User: The target is a bacterial nitronate monooxygenase domain-containing protein: MLETAFTRLVGLTLPLQLAGMGSILSPELAAVVSEAGGLGQITFAGLPVDVARQRLDRLRALTARPFGVNLLIPYFDEEIFKLAAKKARVIDFFWGDPDPALVSRVHAAGALASWQVGSAAEADFIIAQGIEAGGHIRGGLGLLPLLSQVLDRVSVPVLAAGGIGSARSVAAVLAAGAAGVRVGTRFIAAQESNAHPDYVRALIAARAEDSVRTERFGVDCPLCPATKGVLRSAIDAAEGFDGEFVAEIELDGERRQVRRFQGTPPFKGFTGRIDAMAQYAGQSVGDVTRVQPAAEIVAELFAGVATPTRSSEPVSASA
The starting design is a 64-residue minibinder: DEDKEFIEKSVERILKEKGKEKINIKDYAELFQLFKKKFKTRAANFDFKVLANEYLSSRGLFER

Predicted starting complex, target first:
């Protein structure tokens, strides 16, 4: 148990939020993270409401503990929002700036709102995402200078995100005043992850310096131009690919193709050149050394963390 | 084809109704909602991401 303002706010035993990672997330991964004491998360971006309901029901069957739902603003779906707000402890928004009207709607449903931001705004807690992150990155600053700036400007709990994949990095950002951590890349290789096995193998083989900042993988992307943290090998494979479509998947009985440099990450069910798809990875990829249960990942991240510095000074009390 | 034409007409309607020349992120979310309602499959949702961005980018209609 590691108490911070974030854990007290949400009702957690560990100051961890699982990152929004689209279809890489699964009900099983979210449930294991929540059962381990963190905030497991799931997303329904792009899913029909009936499929989203099935996934939410599965998640609730696996855990009675708090979880969050990640919602992408450009793909906002009113029916999905209403469904998520009834069941989730946290509605976690990505892209755009916090919208007070939308936050008020989250509160009216009895949930909390989080937002990944580069500036002060109204949410129940804020995620400061450094350039070290995998996936889409909102700003150009390294995590530590960004975290310092955000902490000076807001009074709500602030989570640190980007490049966090070890007990040392967790301890460092807590000492810098973060109320917790948001972790993505390290969980892609969890047993419970929906990531394609070839993608997981590429992460395990990669070093931290193999995660590069790029504007590639932005074909027809509404977030772009945006910096993304991606494996260098994926850029090289896509650049060397001779053709328009690198991979395909069957969705609802229909075959769909992934264009070269399209931003779809490789999840289970894809076939073709998985190595040429958008293999998002943060600089914590160097900490991804094997497939392991998500509960082990959580335990490793918090091994050796003594006391949070910003949000409380408790002697850790288990039991 | 039908999904591309739907996007084009929906964008034109949104811009006219709101008196705007460009689609911002909120308008984009509205367009997505309309597309999902019309084409109720996971494949349709997949297609939206490619078709909408291709249309908006090629016409300079997206205000990011």
């Amino acid at each position: 148990m590691l108490e911070t303002a974030f854990t007290r706010l949400v009702g957690l035993t560990l100051p961890l939020q699982l990152a929004g990672m689209g279809s890489i997330l699964s009900p099983e991964l979210a449930a294991v993270v929540s059962e381990a004491g963190g905030l497991g998360q799931i997303t329904f971006a792009g899913l029909p409401v009936d499929v989203a309901r099935q996934r939410l029901d599965r998640l609730r069957a696996l855990t009675a503990r708090p979880f969050g739902v990640n919602l992408l603003i450009p793909y906002f779906d009113e029916e999905i929002f209403k469904l998520a707000a009834k069941k989730a402890r946290v509605i976690d928004f990505f892209w755009g700036d916090p919208d007070p009207a939308l936050v008020s709607r989250v509160h009216a449903a009895g949930a909390l709102a989080s937002w990944q931001v580069g500036s002060a705004a109204e949410a129940d807690f804020i995620i400061a995402q450094g350039i070290e992150a995998g996936g889409h990155i909102r700003g150009g600053l390294g995590l530590l200078p960004l975290l310092s700036q955000v902490l000076d400007r807001v009074s709500v709990p602030v989570l640190a995100a980007g490049g966090i994949g070890s007990a040392r990095s967790v301890a460092a950002v807590l000492a810098a005043g973060a109320a917790g951590v948001r972790v993505g890349t390290r969980f892609i290789a969890a047993q419970e992850s929906n990531a394609h096995p070839d993608y997981v193998r590429a992460l395990i083989a990669a070093r931290a310096e193999d995660s590069v900042r790029t504007e590639r993988f932005g074909v027809d992307c509404p977030l772009c131009p945006a910096t993304k943290g991606v494996l260098r090998s994926a850029i090289d494979a896509a650049e060397g690919f001779d053709g328009e479509f690198v991979a395909e998947i069957e969705l609802d009985g229909e075959r769909r193709q992934v264009r070269r440099f399209q931003g779809t990450p490789p999840f289970k069910g894809f076939t073709g050149r998985i190595d040429a798809m958008a293999q998002y990875a943060g600089q914590s990829v160097g900490d991804v050394t094997r497939v392991q249960p998500a509960a082990e990942i959580v335990a490793e991240l918090f091994a050796g963390v003594a006391t949070p510095t910003r949000s409380s000074e408790p002697v850790s009390a288990s039991a | 084809d039908e999904d591309k034409e739907f996007i084009e007409k929906s964008v034109e309607r949104i811009l006219k109704e709101k008196g705007k020349e460009k689609i911002n992120i909120k308008d984009y979310a509205e367009l997505f909602q309309l597309f999902k309602k019309k084409f109720k499959t996971r494949a349709a949702n997949f297609d939206f991401k490619v078709l909408a961005n291709e249309y908006l980018s090629s016409r300079g209609l997206f205000e990011r």
How does it sit?

Advisor: Its second helix lies along target I73 to E78, with binder K36 salt-bridged to target D77. Its third helix reaches target G46, L47, D220 and the stretch from L251 to R259, while its tail rests on target P222 and C224. All structures and binding effects here are computed, not measured.

User: Each trial is compared with the parent, the best design so far. Is Q33D+D47N predicted to strengthen or weaken the complex?

Advisor: Weaken it, so the parent stays. Binder Q33 packs against target E78, and binder D47 forms a salt bridge with target R256. Aspartate puts a negative charge near E78, while asparagine removes the charge pairing with R256. Either could hurt, but the variant has no reliable pose to inspect.

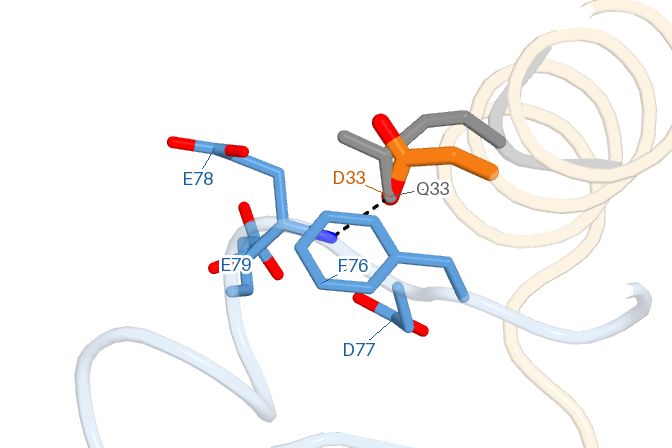
Q33D near target F76 to E79, with the old side chain gray, the new one orange and target residues blue. Here and below, any dashes link polar atoms that lie close in one sampled model; only those that persist from model to model count as bonds in the text.

User: Is R42S a predicted improvement or a regression?

Advisor: An improvement, and it becomes the parent. Arginine packs against target L47, L251 and D252; serine gives that up but keeps the backbone hydrogen bond to D252. Binder F32 now reaches target G46 and binder V50 reaches target R259, though some other contacts fade. The smaller residue may let the helices settle better.

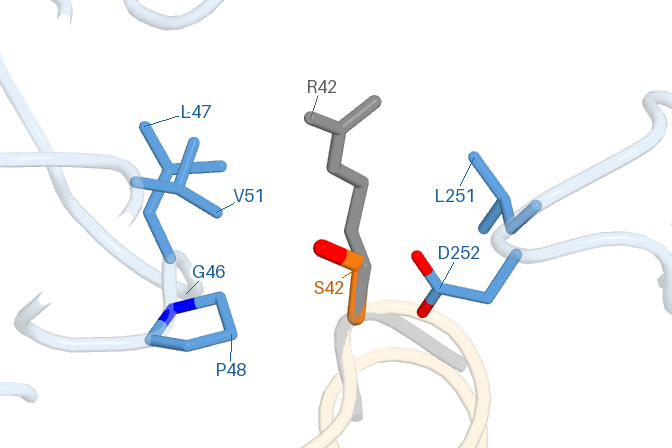
R42S among target G46, L47, P48, L251 and D252.

User: How does modelled binding shift, if at all, with A29G+F46M?

Advisor: Sharply downward, so both are dropped. Binder A29 sits against target P74 and F76, and binder F46 against target L251, R256 and Q257. Glycine removes a methyl group and tends to loosen helices, while methionine replaces a rigid ring with a flexible chain. No dependable pose emerges, and either mutation could be responsible.

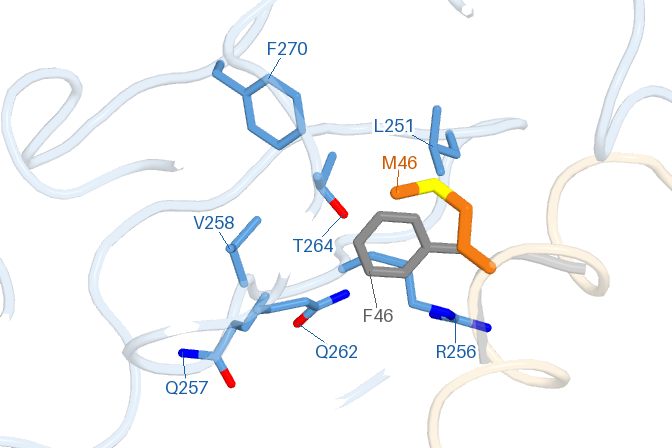
F46M overlaid on the parent's pose, near target L251, R256 and Q257.

User: Is N45L+S57R expected to be a stronger binder?

Advisor: Yes, stronger, and both carry forward. Binder N45 hydrogen-bonds to the backbone of target G46; leucine trades that bond for broader packing across G46, L47 and P48. Binder S57 has no lasting contact, whereas the longer arginine reaches the backbone of target C221. Nonpolar cover and a new hydrogen bond are both plausible contributors.

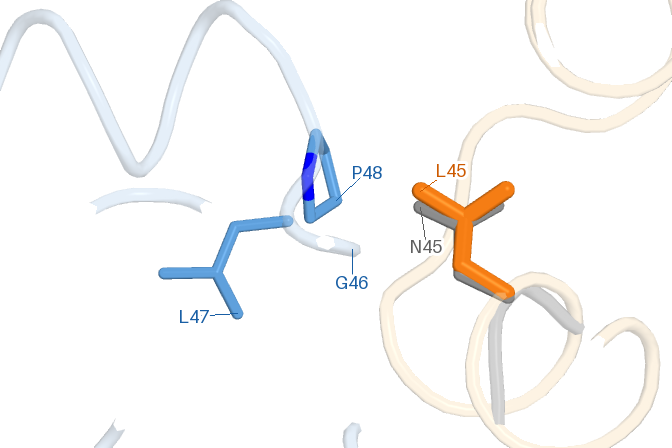
N45L beside target G46, L47 and P48.

User: Does K26Y+N53M impair predicted binding?

Advisor: No, it improves it, and this variant becomes the parent. Binder K26, which pairs with target D99 in the starting design, has no stable partner by now. Tyrosine packs against target I73 and hydrogen-bonds to the backbone of D97. At binder 53, methionine loses asparagine's bond to the backbone of target D220 but extends the packing from D220 and C221 to P222. This trial cannot apportion the gain.

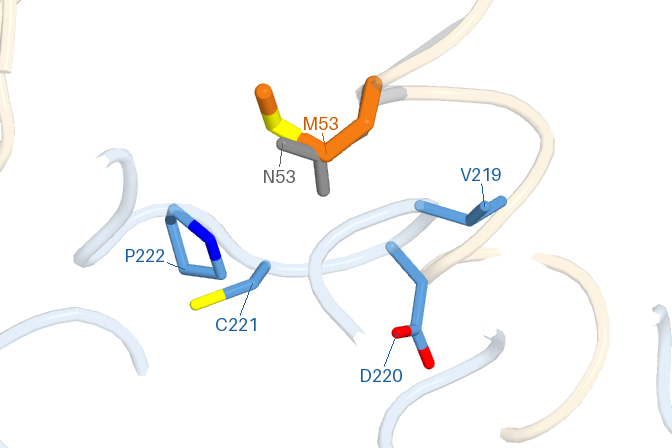
N53M beside target V219 to P222.

User: Describe the change in predicted affinity from K4E+S10T.

Advisor: It holds steady, and the parent stays. Both positions lie in the binder's first helix and make no sustained target contact before or after, which probably explains why even a charge reversal passes unnoticed.

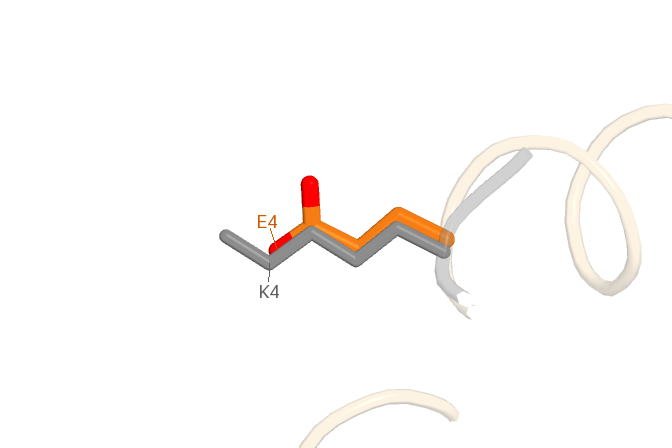
K4E, with no target residue close enough to draw.

User: Does R59N+F62K strengthen or weaken the modelled complex?

Advisor: Neither, so it is not kept. Binder 59 stays out of contact. Binder F62 packs against target P222; lysine does too and adds a hydrogen bond to its backbone, while binder R64 loses its bond to target P225. These changes may offset each other.

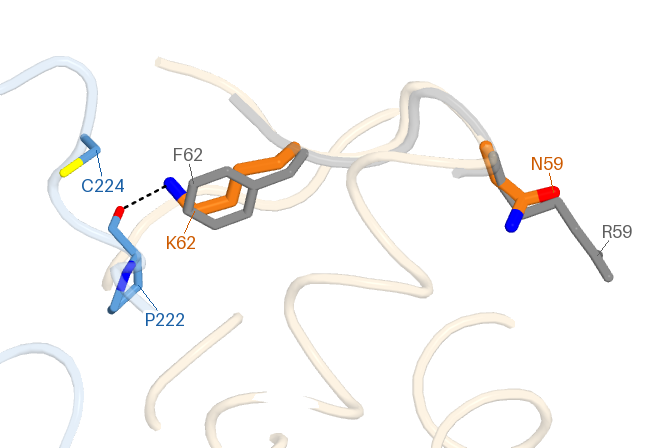
R59N+F62K, with target P222 and C224.

User: Is K40P+R64H an improvement or a regression in predicted binding?

Advisor: Neither; it performs on par, and the parent stands. Binder 40 only grazes target P48 as either residue. Binder R64 packs along target L223 to P225 and bonds to the P225 backbone, whereas histidine merely brushes C224 and P225. That grip at the tail appears dispensable.

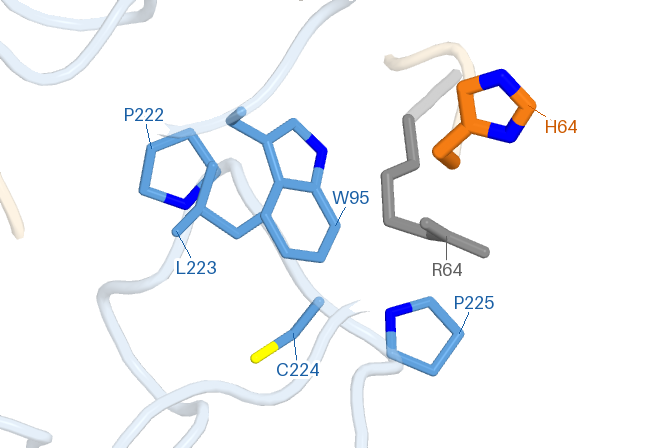
R64H near target W95 and P222 to P225.

User: How does computed binding shift with K40P+F62K?

Advisor: It doesn't, and neither mutation is retained. Binder P40 skims target P48 as lysine does. Binder K62 again adds a hydrogen bond to phenylalanine's packing on target P222, and again the bond from binder R64 to target P225 disappears.

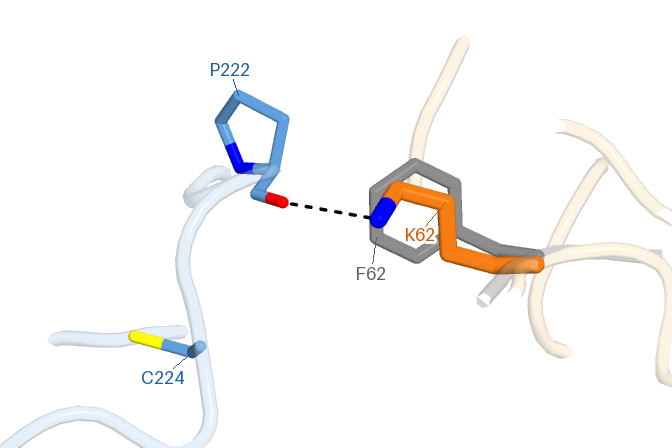
F62K beside target P222 and C224.

User: Is K36S+M53N predicted to bind more strongly?

Advisor: No, about as well, so the parent stays. Binder K36 bonds to the backbone of target L47, packs against P48 and forms a salt bridge with D77; serine keeps only a hydrogen bond to D77. Binder N53 regains its bond to target D220 and loses P222. Methionine thus looks nonessential, hinting that Y26 drives the earlier gain, though K36S clouds the comparison.

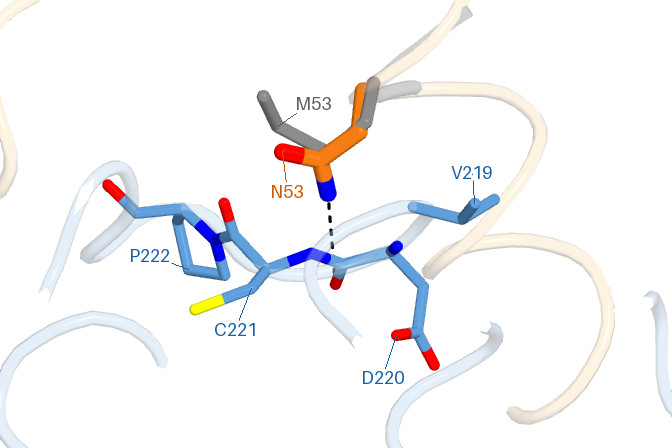
M53N beside target V219 to P222.

User: Does K40P alone impair modelled binding?

Advisor: No, binding is left intact, with no gain to carry forward. Lysine and proline both make only glancing contact with target P48, although binder K36 slips off that residue. This binder loop seems to accommodate proline's rigid backbone.

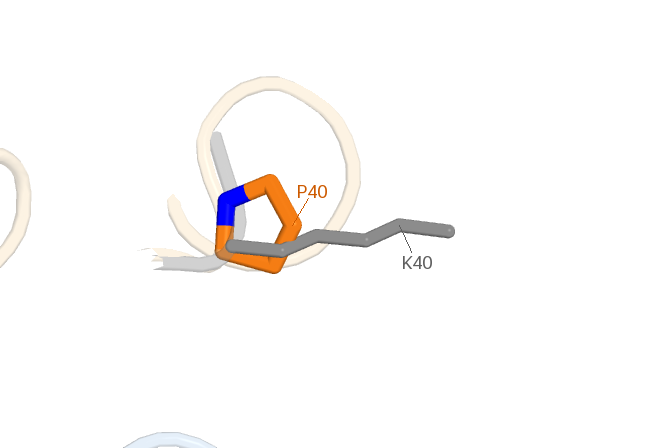
K40P, with no target residue within drawing range.

User: What happens to predicted affinity with K36H+F62L?

Advisor: It stays level, and the parent is unchanged. Binder H36 lacks lysine's salt bridge and P48 contact but hydrogen-bonds to target D77 and the L47 backbone. Binder L62 loses phenylalanine's hold on target P222. Hydrogen bonding apparently suffices at 36, and the contact at 62 seems optional.

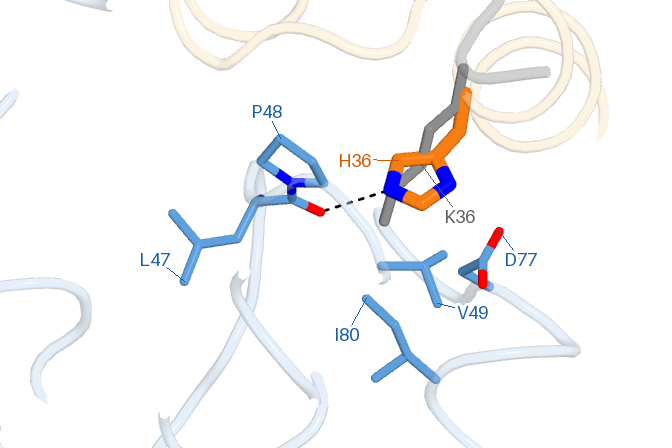
K36H near target L47, P48 and D77.

User: Is F62W+R64H expected to strengthen or weaken the complex?

Advisor: Neither, so the parent remains. Binder W62 packs against target P222 just as phenylalanine does. Binder H64 loses arginine's contact with target L223, but this time keeps the packing on C224 and P225 and the bond to the P225 backbone. The larger ring at 62 finds no new partner.

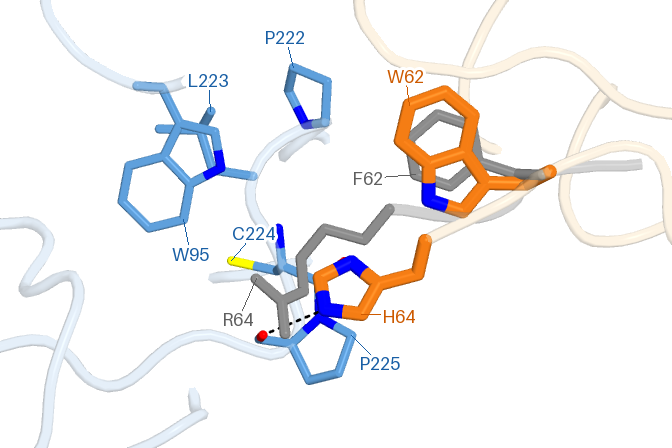
F62W+R64H near target W95 and P222 to P225.

User: Is I25M+Y28V a predicted improvement or a regression?

Advisor: Neither; it matches the parent and is set aside. Binder I25 only brushes the target, whereas methionine packs against target I73, P74, W95 and G96. Binder Y28 covers target P74, Y75 and P222, but valine reaches only P222. Packing gained at one position may compensate for packing lost at the other.

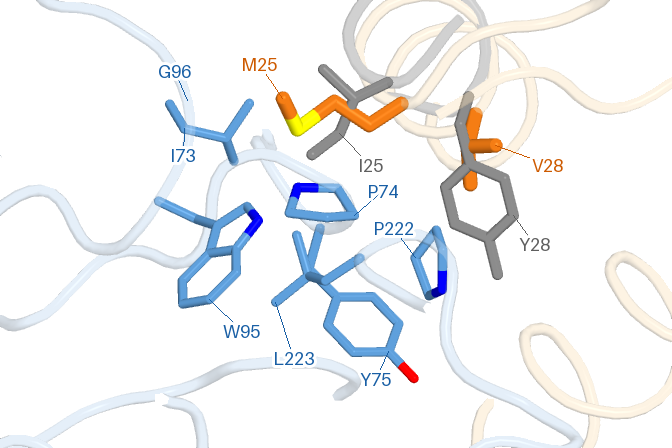
I25M+Y28V among target I73, P74, Y75, W95, G96 and P222.

User: Which design is best overall?

Advisor: The one carrying K26Y+R42S+N45L+N53M+S57R, which has a confidently modelled interface and is predicted to bind far better than the start: DEDKEFIEKSVERILKEKGKEKINIYDYAELFQLFKKKFKTSAALFDFKVLAMEYLRSRGLFER

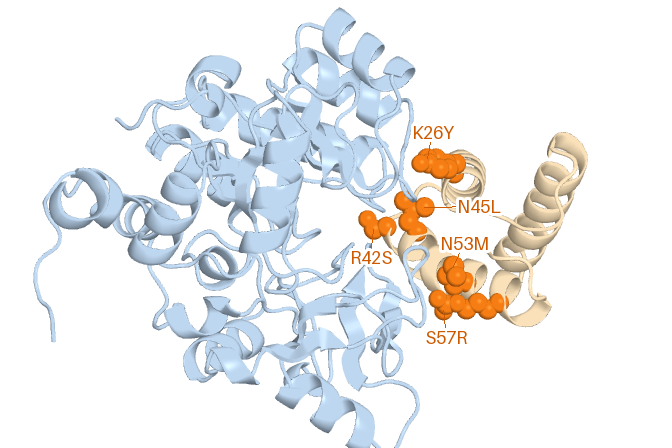
The final complex, with the target pale blue, the binder pale orange and side chains that differ from the start as orange spheres.

User: What does this target want from a binder?

Advisor: The predictions favor nonpolar packing on its loops, supported by hydrogen bonds to its backbone. On the binder's second helix, that means Y26 at target I73 and D97, with Y28, A29 and F32 covering target P74 and Y75, although V28 is tolerated alongside M25. Binder 36 can be any of the hydrogen-bond donors tried against target D77.

On the third helix, they favor serine over bulky arginine at 42, the only gain traced to a single mutation. They also favor leucine at 45 over target G46 to P48, together with arginine at 57 reaching the backbone around target C221. Binder 53 accepts methionine or asparagine. Binder F46 packs against target L251 and R256, while binder D47 and E54 supply acidic partners for target R256 and R259.

Avoid Q33D+D47N and especially A29G+F46M, remembering that neither pair is tested separately. The substitutions tried at binder 4, 10, 40, 59, 62 and 64 leave predicted binding about the same, so those positions look like the freest to vary.